Scientist: The target is a dehydrogenase from Actinomycetes: MRGGAGGLHRGSARLPRRALPRADRRGGAVSGVTAVITGGASGIGAAVVESLAADGVRCVVVDLAEPAAPVAGVEYLSADVSTEEGNQALLDGLAGRGIARVEHLVHCAAVLHYSSFRETERAAWQRVLRVNLEGTIAITQTLVPLMGSGGRIVLFASGTVFKGPPNVFAYAASKAGVIGFARCLASELGDDGITVNVVAPGITATPMSELMSETEEANIAGRAIRRRAVPQDIVGSVRFLLSDAAAFVTGQTLCVDGGSVKH

The starting minibinder is: MSWEELKELLRKAVAEAKKKATPDQEWVEVKIYRPPSEKYPDPKENEFIGEVLKEYIDDEDDPDMTDDEWLRRIWNNIVLRISQ

A model of the two together, with the target as the first chain:
């Protein structure tokens, strides 16, 4: 398939490009695969990075935060991917490393505002929408020109979209927007051999989750698998969606939350 | 971290940001980092955890504002990094 004018793809095609490598998992290494992981310095993103790097995937992590425990061989960039400047810095960083192709995009970077609807200020809910929704659209639009057949995009939503709890309306709205965006993008990229899927995790450990842990017991009681979640609980689902086995899975939202949401 | 620990962290961060403000600034954005602790003692683990978006420099001139009122005002203007 050939692309229209203005694409970054060689050969000016919008449709399948046979030259792009596919993942090779033989020998315990995934040769020729480059992954961009935003929000990869901590939490689920860091756990994904660690798992992919152990398989020999070339990981480029983009995060405003520095990792507490950098993974050997992983390349770390500091950029705010919710901004045009940050997206350009990412492109420049990839080019400077000789990376012309990206096989995996895992977009974990997000922000939260936690307050009642009546007390939430405009600046706070605008920032949540700008980072979580507009930022997701922008980083995806930035990287798709570097992607081809076998490409995998994994975005993140939240169980809050389905459950509608109080105090997180902008976060839930932004994440519902990500789901809608992913469905449209999956339709547009399908003929290119690129899948677009969403993971909606349940409550996982965050730097600030302890301040909100008053409801943790209730959250666990509402699951079928009744224990505290850890980032590793999400990694298997992300890896499946990145794999060749998921080639016919696109436009889907997978709740990974111990059965809290059944949709 | 506890609410008291967060309040102390926010007080320090806001005060520091306001000291660095130029005379023409009406407000500051304040980046919040978790300090070293027993659980996270390594200085390299001062993790970026959020941002106070628009802290007006003159908002702290009310001598009658309680600590709880101050914290609530800051909290209503903060975004928190989510480690997805």
């Amino acid at each position: 398939m050939r692309g229209g004018a203005g694409g970054l793809h060689r050969g000016s095609a919008r449709l399948p490009r046979r030259a792009l490598p596919r993942a090779d998992r033989r020998g315990g290494a995934v040769s020729g695969v480059t992954a961009v992981i935003t929000g990869g310095a901590s939490g689920i993103g860091a756990a994904v990075v660690e798992s992919l790097a152990a398989d020999g995937v070339r990981c480029v992590v983009v995060d405003l935060a520095e990792p507490a425990a950098p993974v050997a061989g992983v390349e770390y960039l500091s950029a705010d991917v919710s901004t045009e400047e940050g997206n350009q810095a990412l492109l420049d960083g990839l080019a400077g490393r000789g990376i012309a192709r990206v096989e995996h995009l895992v977009h974990c970077a997000a922000v939260l505002h936690y307050s009642s609807f009546r007390e939430t200020e405009r600046a706070a809910w605008q920032r949540v929408l700008r980072v979580n929704l507009e930022g997701t659209i922008a980083i995806t639009q930035t990287l798709v020109p570097l992607m081809g057949s076998g490409g995998r995009i994994v975005l993140f939503a939240s169980g809050t979209v389905f459950k509608g709890p109080p105090n997180v309306f902008a976060y839930a709205a932004s994440k519902a927007g990500v789901i809608g965006f992913a469905r449209c993008l999956a339709s547009e990229l399908g003929d290119d051999g690129i899948t677009v899927n969403v993971v909606a995790p349940g409550i996982t450990a965050t730097p600030m989750s302890e301040l909100m842990s008053e409801t943790e017991e209730a959250n666990i009681a509402g699951r079928a698998i009744r224990r505290r979640a850890v980032p590793q609980d999400i990694v298997g689902s992300v890896r499946f969606l990145l794999s060749d086995a998921a080639a016919f899975v696109t436009g889907q939202t997978l709740c990974v939350d111990g059965g809290s949401v059944k949709h | 971290m506890s609410w008291e620990e967060l309040k102390e962290l926010l007080r320090k961060a806001v005060a520091e940001a306001k000291k660095k403000a130029t005379p023409d600034q009406e407000w500051v954005e304040v980046k919040i980092y978790r300090p070293p602790s027993e659980k996270y003692p390594d200085p390299k683990e001062n993790e970026f955890i959020g941002e106070v978006l628009k802290e007006y420099i003159d908002d702290e001139d009310d001598p009658d504002m309680t600590d709880d009122e101050w914290l609530r005002r800051i909290w209503n203007n903060i975004v928190l990094r989510i480690s997805q």

Every gain, loss or lack of effect described here, like every structure, is computed rather than measured.

What comes of changing the binder's tyrosine 40 to asparagine, asparagine 76 to alanine and arginine 81 to glycine?

Colleague: That candidate is far inferior by the score. In the starting binder, Asn76 hydrogen-bonds to target Ser115, while Arg81 bonds to target Ser42 and forms a salt bridge with Asp63. Tyr40 has no stable partner. Losing those polar groups may matter, but the candidate cannot be placed reliably, and no single change can be blamed.

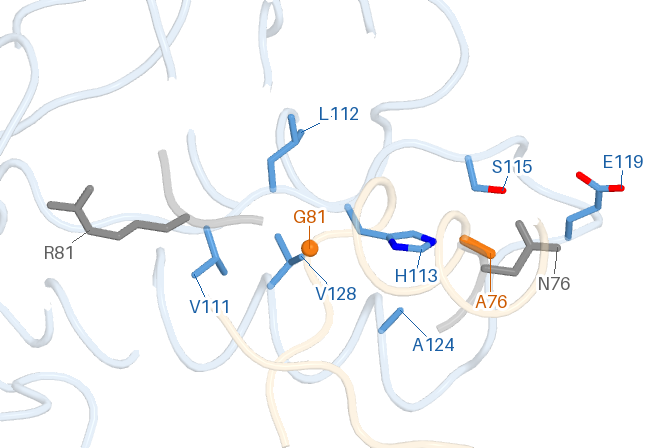
Arginine 81 to glycine and asparagine 76 to alanine are overlaid on the earlier pose, with old side chains gray, new ones orange and target residues, including Ser115 and Glu119, blue. These views use one predicted model apiece and draw its polar contacts as dashes; some don't hold up in repeat predictions, and the text doesn't count them.

Scientist: What about serine 2 to asparagine, aspartate 67 to glutamate and isoleucine 78 to leucine?

Colleague: It underperforms the starting design in silico. Originally, Ser2 grazes target Leu211, Asp67 has no lasting contact, and Ile78's backbone bonds to target His113. The new binding geometry is uncertain, leaving the decline unexplained.

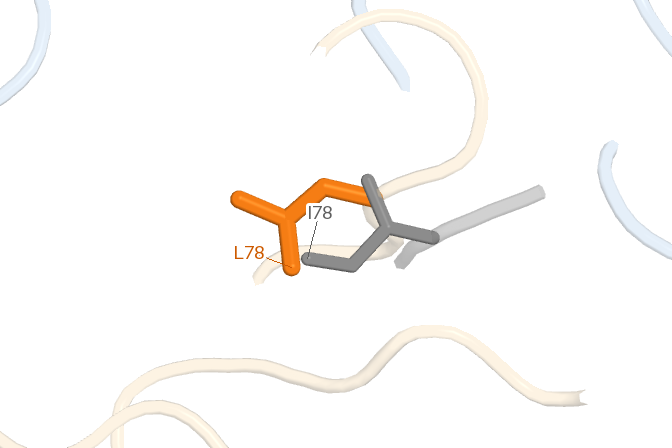
Isoleucine 78 to leucine is shown with no target residue close enough to draw.

Scientist: And leucine 6 to isoleucine, arginine 72 to tyrosine and leucine 80 to phenylalanine?

Colleague: These are expected to reduce affinity, so the starting design stays. Both leucines rest against target Met208, while Arg72 skims target Glu119. Reshaping that hydrophobic contact could be costly, but there is no dependable pose to check.

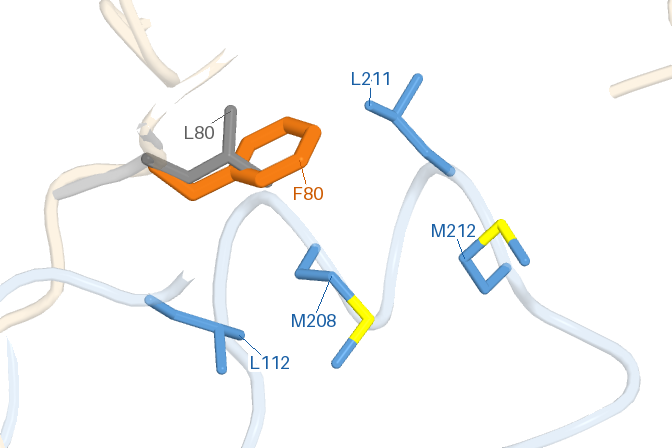
Leucine 80 to phenylalanine appears beside target Leu112, Met208, Leu211 and Met212.

Scientist: How about asparagine 46 to tyrosine with arginine 72 to histidine?

Colleague: The pair is predicted to boost binding greatly, and this becomes the working design. Strand position 46 has no stable contact either way, and helix position 72 still only brushes target Glu119. However, the binder shifts. Its Trp27 settles against target Ala123 and Arg127, and its Tyr40 hydrogen-bonds to target Glu210. Some contacts go, including binder Glu29's salt bridge to target Arg127. The new seating may explain the gain, though neither change is isolated.

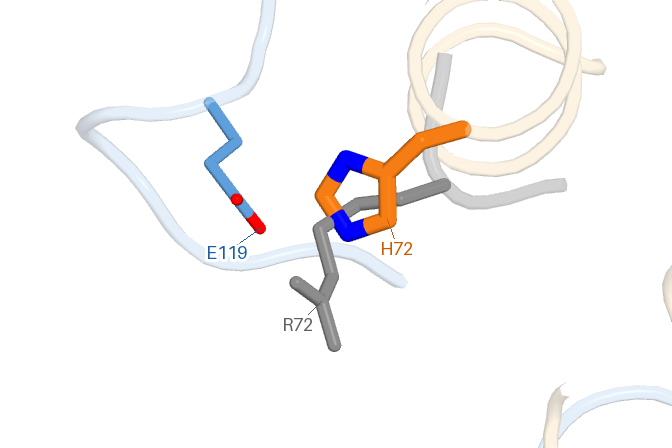
Arginine 72 to histidine is drawn with target Glu119.

Scientist: What do isoleucine 78 to leucine and leucine 80 to phenylalanine do?

Colleague: They leave the candidate far inferior to the working design by the score. Phe80 keeps leucine's backbone bond to target Leu112 and contact with Met208, and Leu78's backbone bonds to target His113. The binder moves again, regaining its Glu29 salt bridge but losing its Trp27 packing, which may be the cost.

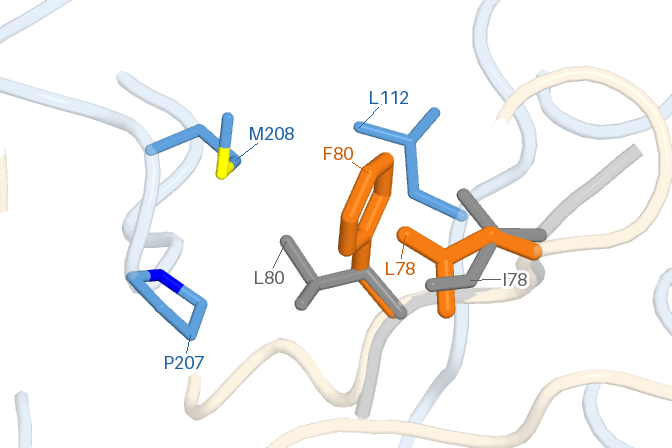
Leucine 80 to phenylalanine and isoleucine 78 to leucine appear with target Leu112, Pro207 and Met208.

Scientist: And phenylalanine 48 to arginine with leucine 80 to phenylalanine?

Colleague: Predicted binding diminishes sharply. Binder Phe48 lies against target Pro207 and Leu211, a nonpolar patch that probably suits a ring better than a charge. The candidate has no trustworthy placement to confirm that.

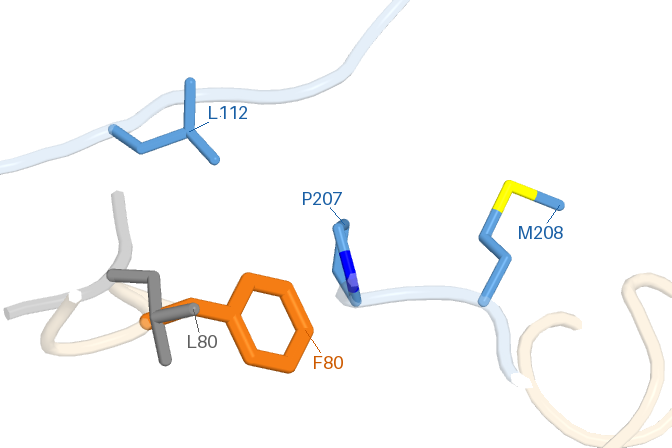
Leucine 80 to phenylalanine is shown near target Leu112, Pro207 and Met208.

Scientist: What about serine 37 to aspartate, isoleucine 78 to leucine and leucine 80 to phenylalanine?

Colleague: This outperforms the working design in silico, and all three changes carry forward. Leu78 only grazes target Leu112 and His113, and Phe80 preserves the old contacts. Those two changes fare poorly without Asp37, so the aspartate appears to make the difference here. Yet loop position 37 has no steady partner before or after, so the contacts don't explain why.

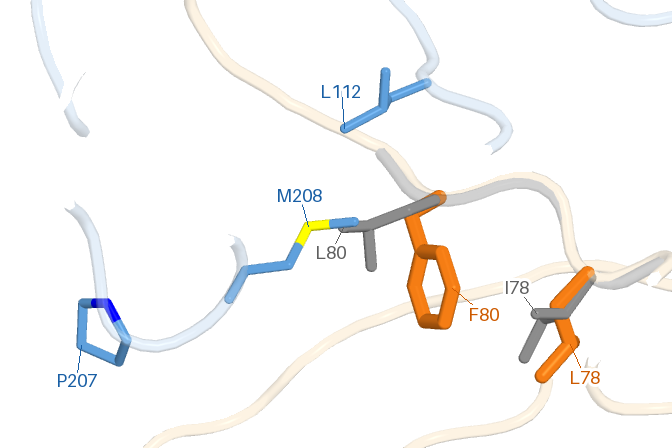
Target Leu112, Pro207 and Met208 accompany leucine 80 to phenylalanine and isoleucine 78 to leucine.

Scientist: How do arginine 73 to tryptophan and isoleucine 82 to leucine fare?

Colleague: They are expected to reduce affinity substantially. Leu82 retains isoleucine's contacts, including target Ala110 and Tyr171. Neutral Trp73, however, loses the salt bridge to target Glu121, and binder Tyr56 and Asn77 lose hydrogen bonds nearby. Disruption of that polar network is a plausible cause, though Leu82 could contribute.

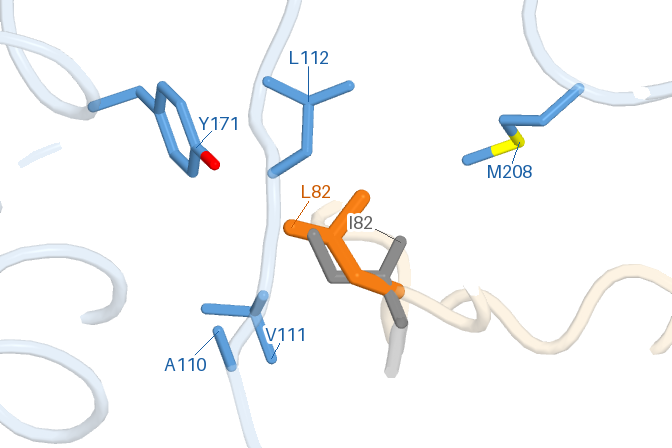
Isoleucine 82 to leucine sits among target Ala110, Val111, Leu112 and Tyr171.

Scientist: And leucine 53 to methionine, asparagine 76 to tyrosine and valine 79 to glycine?

Colleague: That candidate underperforms by a wide margin in silico. Met53 still touches target Ala123, but Tyr76 loses the side-chain hydrogen bond to target Ser115. Binder Val79 nestles among target Val111, His113, Ala124, Arg127 and Val128, and glycine, lacking a side chain, probably leaves a hollow there.

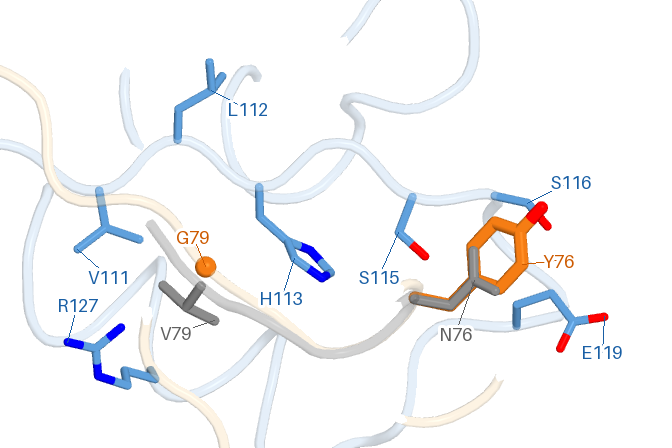
Asparagine 76 to tyrosine and valine 79 to glycine appear with target Val111, His113, Ser115 and Arg127.

Scientist: What of phenylalanine 48 to arginine, methionine 65 to leucine and histidine 72 to arginine?

Colleague: By the score, it is much inferior. In the working design, Phe48 covers target Pro207, Met208 and Leu211, His72 now hydrogen-bonds to target Glu119, and Met65 has no regular contact. Disturbing either interaction could hurt, but the candidate's pose is unresolved.

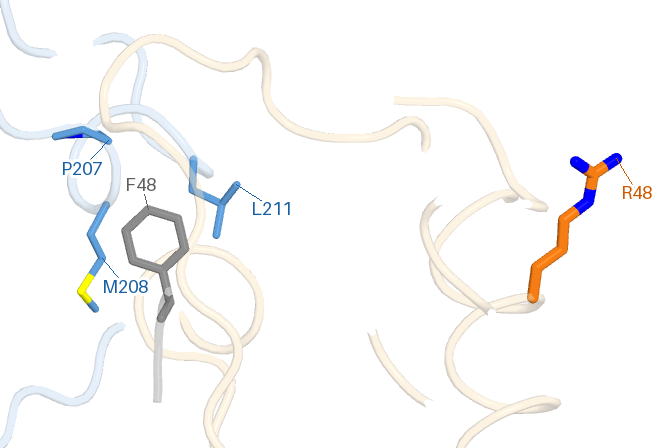
Phenylalanine 48 to arginine is overlaid on the earlier pose beside target Pro207, Met208 and Leu211.

Scientist: How about tyrosine 40 to asparagine, phenylalanine 48 to arginine and valine 79 to asparagine?

Colleague: Together they are predicted to diminish binding. Asn40 loses tyrosine's hydrogen bond to target Glu210, although Arg48 forms a salt bridge there. Asn79 bonds to target His113 and Ala124 but no longer reaches Val128. Burying polar groups means stripping away their water, which the new bonds may not repay.

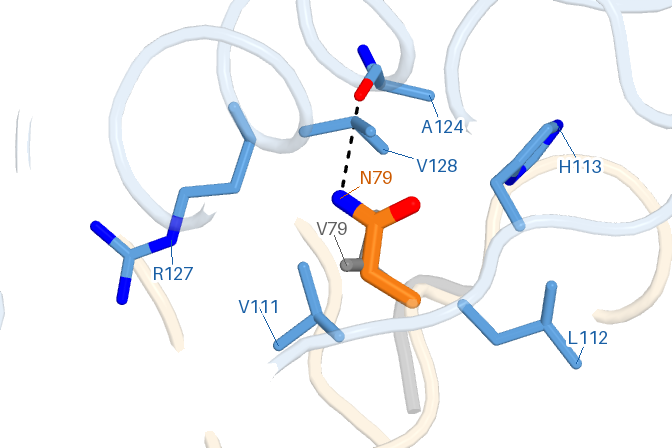
Valine 79 to asparagine is shown with target His113, Ala124 and Val128.

Scientist: And tyrosine 40 to isoleucine with valine 79 to histidine?

Colleague: Expected affinity is reduced. Ile40 trades the bond to target Glu210 for packing against Thr206 and Pro207. That glutamate gains a salt bridge with binder Arg34 but also lies near binder Asp37, a like charge. His79 loses target Ala124 and Val128, suggesting that its ring fits less snugly than valine.

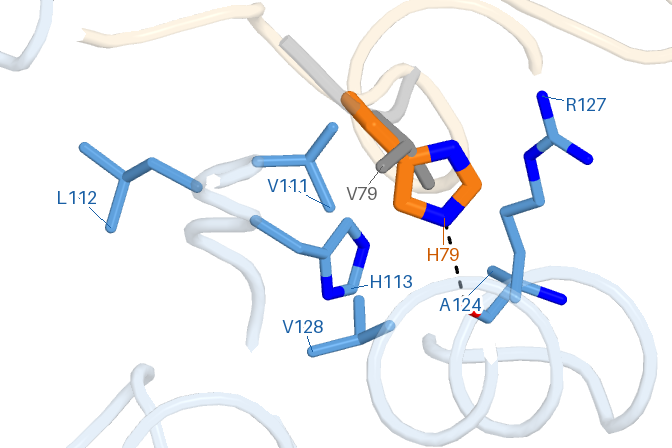
Valine 79 to histidine is drawn with target Val111, Ala124 and Val128.

Scientist: What about glutamate 51 to arginine and leucine 53 to tyrosine?

Colleague: The pair underperforms in silico. Tyr53 keeps the contact with target Ala123, but Arg51 replaces a salt bridge to target Arg127 with neighboring positive charges. Repulsion probably contributes.

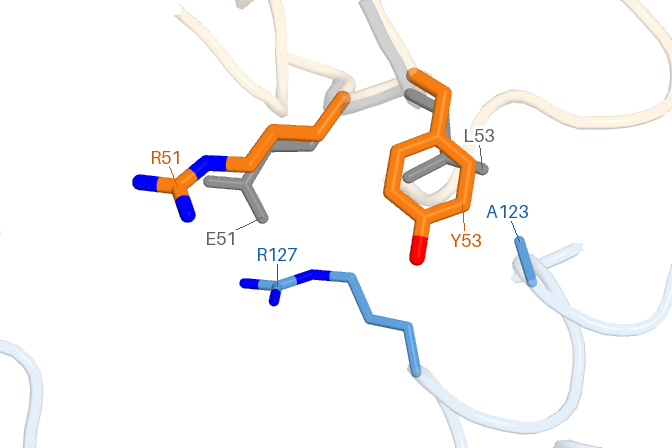
Glutamate 51 to arginine and leucine 53 to tyrosine appear beside target Ala123 and Arg127.

Scientist: And leucine 6 to valine, asparagine 76 to leucine and valine 79 to tryptophan?

Colleague: These are predicted to diminish binding greatly. The shorter Val6 largely gives up target Leu211 and Met212, and Leu76's side chain cannot hydrogen-bond to target Ser115. Trp79 loses target Ala124 and Val128, perhaps because it is too bulky to settle in.

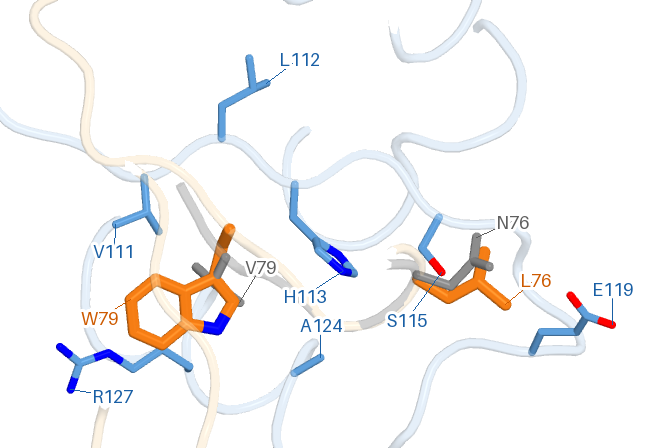
Valine 79 to tryptophan and asparagine 76 to leucine are shown with target Val111, Ser115 and Ala124.

Scientist: Which design is best overall?

Colleague: The working design, which carries serine 37 to aspartate, asparagine 46 to tyrosine, arginine 72 to histidine, isoleucine 78 to leucine and leucine 80 to phenylalanine. It is far superior to the start by the score, with a confidently predicted interface. Its sequence is: MSWEELKELLRKAVAEAKKKATPDQEWVEVKIYRPPDEKYPDPKEYEFIGEVLKEYIDDEDDPDMTDDEWLHRIWNNLVFRISQ

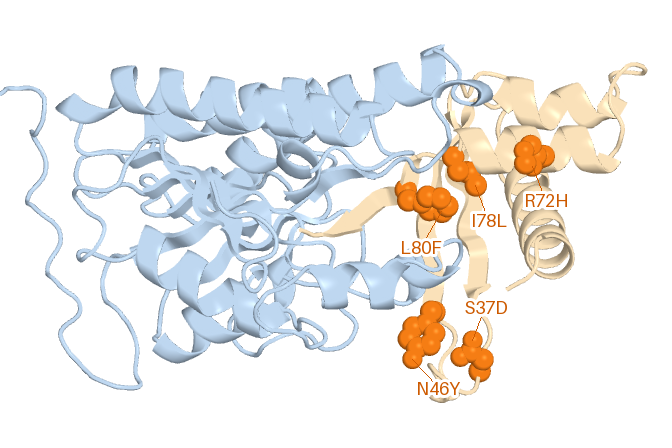
The whole complex shows the target in pale blue, the binder in pale orange and the changed side chains as orange spheres.

Scientist: What does this target want from a binder?

Colleague: The predictions favor a strand whose residues 80, 82 and 84 make backbone bonds with target Leu112, Ala110 and Cys108. On that strand they favor compact, nonpolar Val79. Hydrophobic binder Leu6, Phe48, Trp75 and Phe80 cover the target patch around Met208 and Leu211. Elsewhere, polar partners are matched, binder to target: Glu51 to Arg127, Arg73 to Glu121, His72 to Glu119, Asn76 to Ser115 and Tyr40 to Glu210.

The predictions disfavor arginine at binder position 48 or 51, removing those polar partners, and glycine, polar or bulky residues at 79. Because the changes come in groups, each preference remains an inference.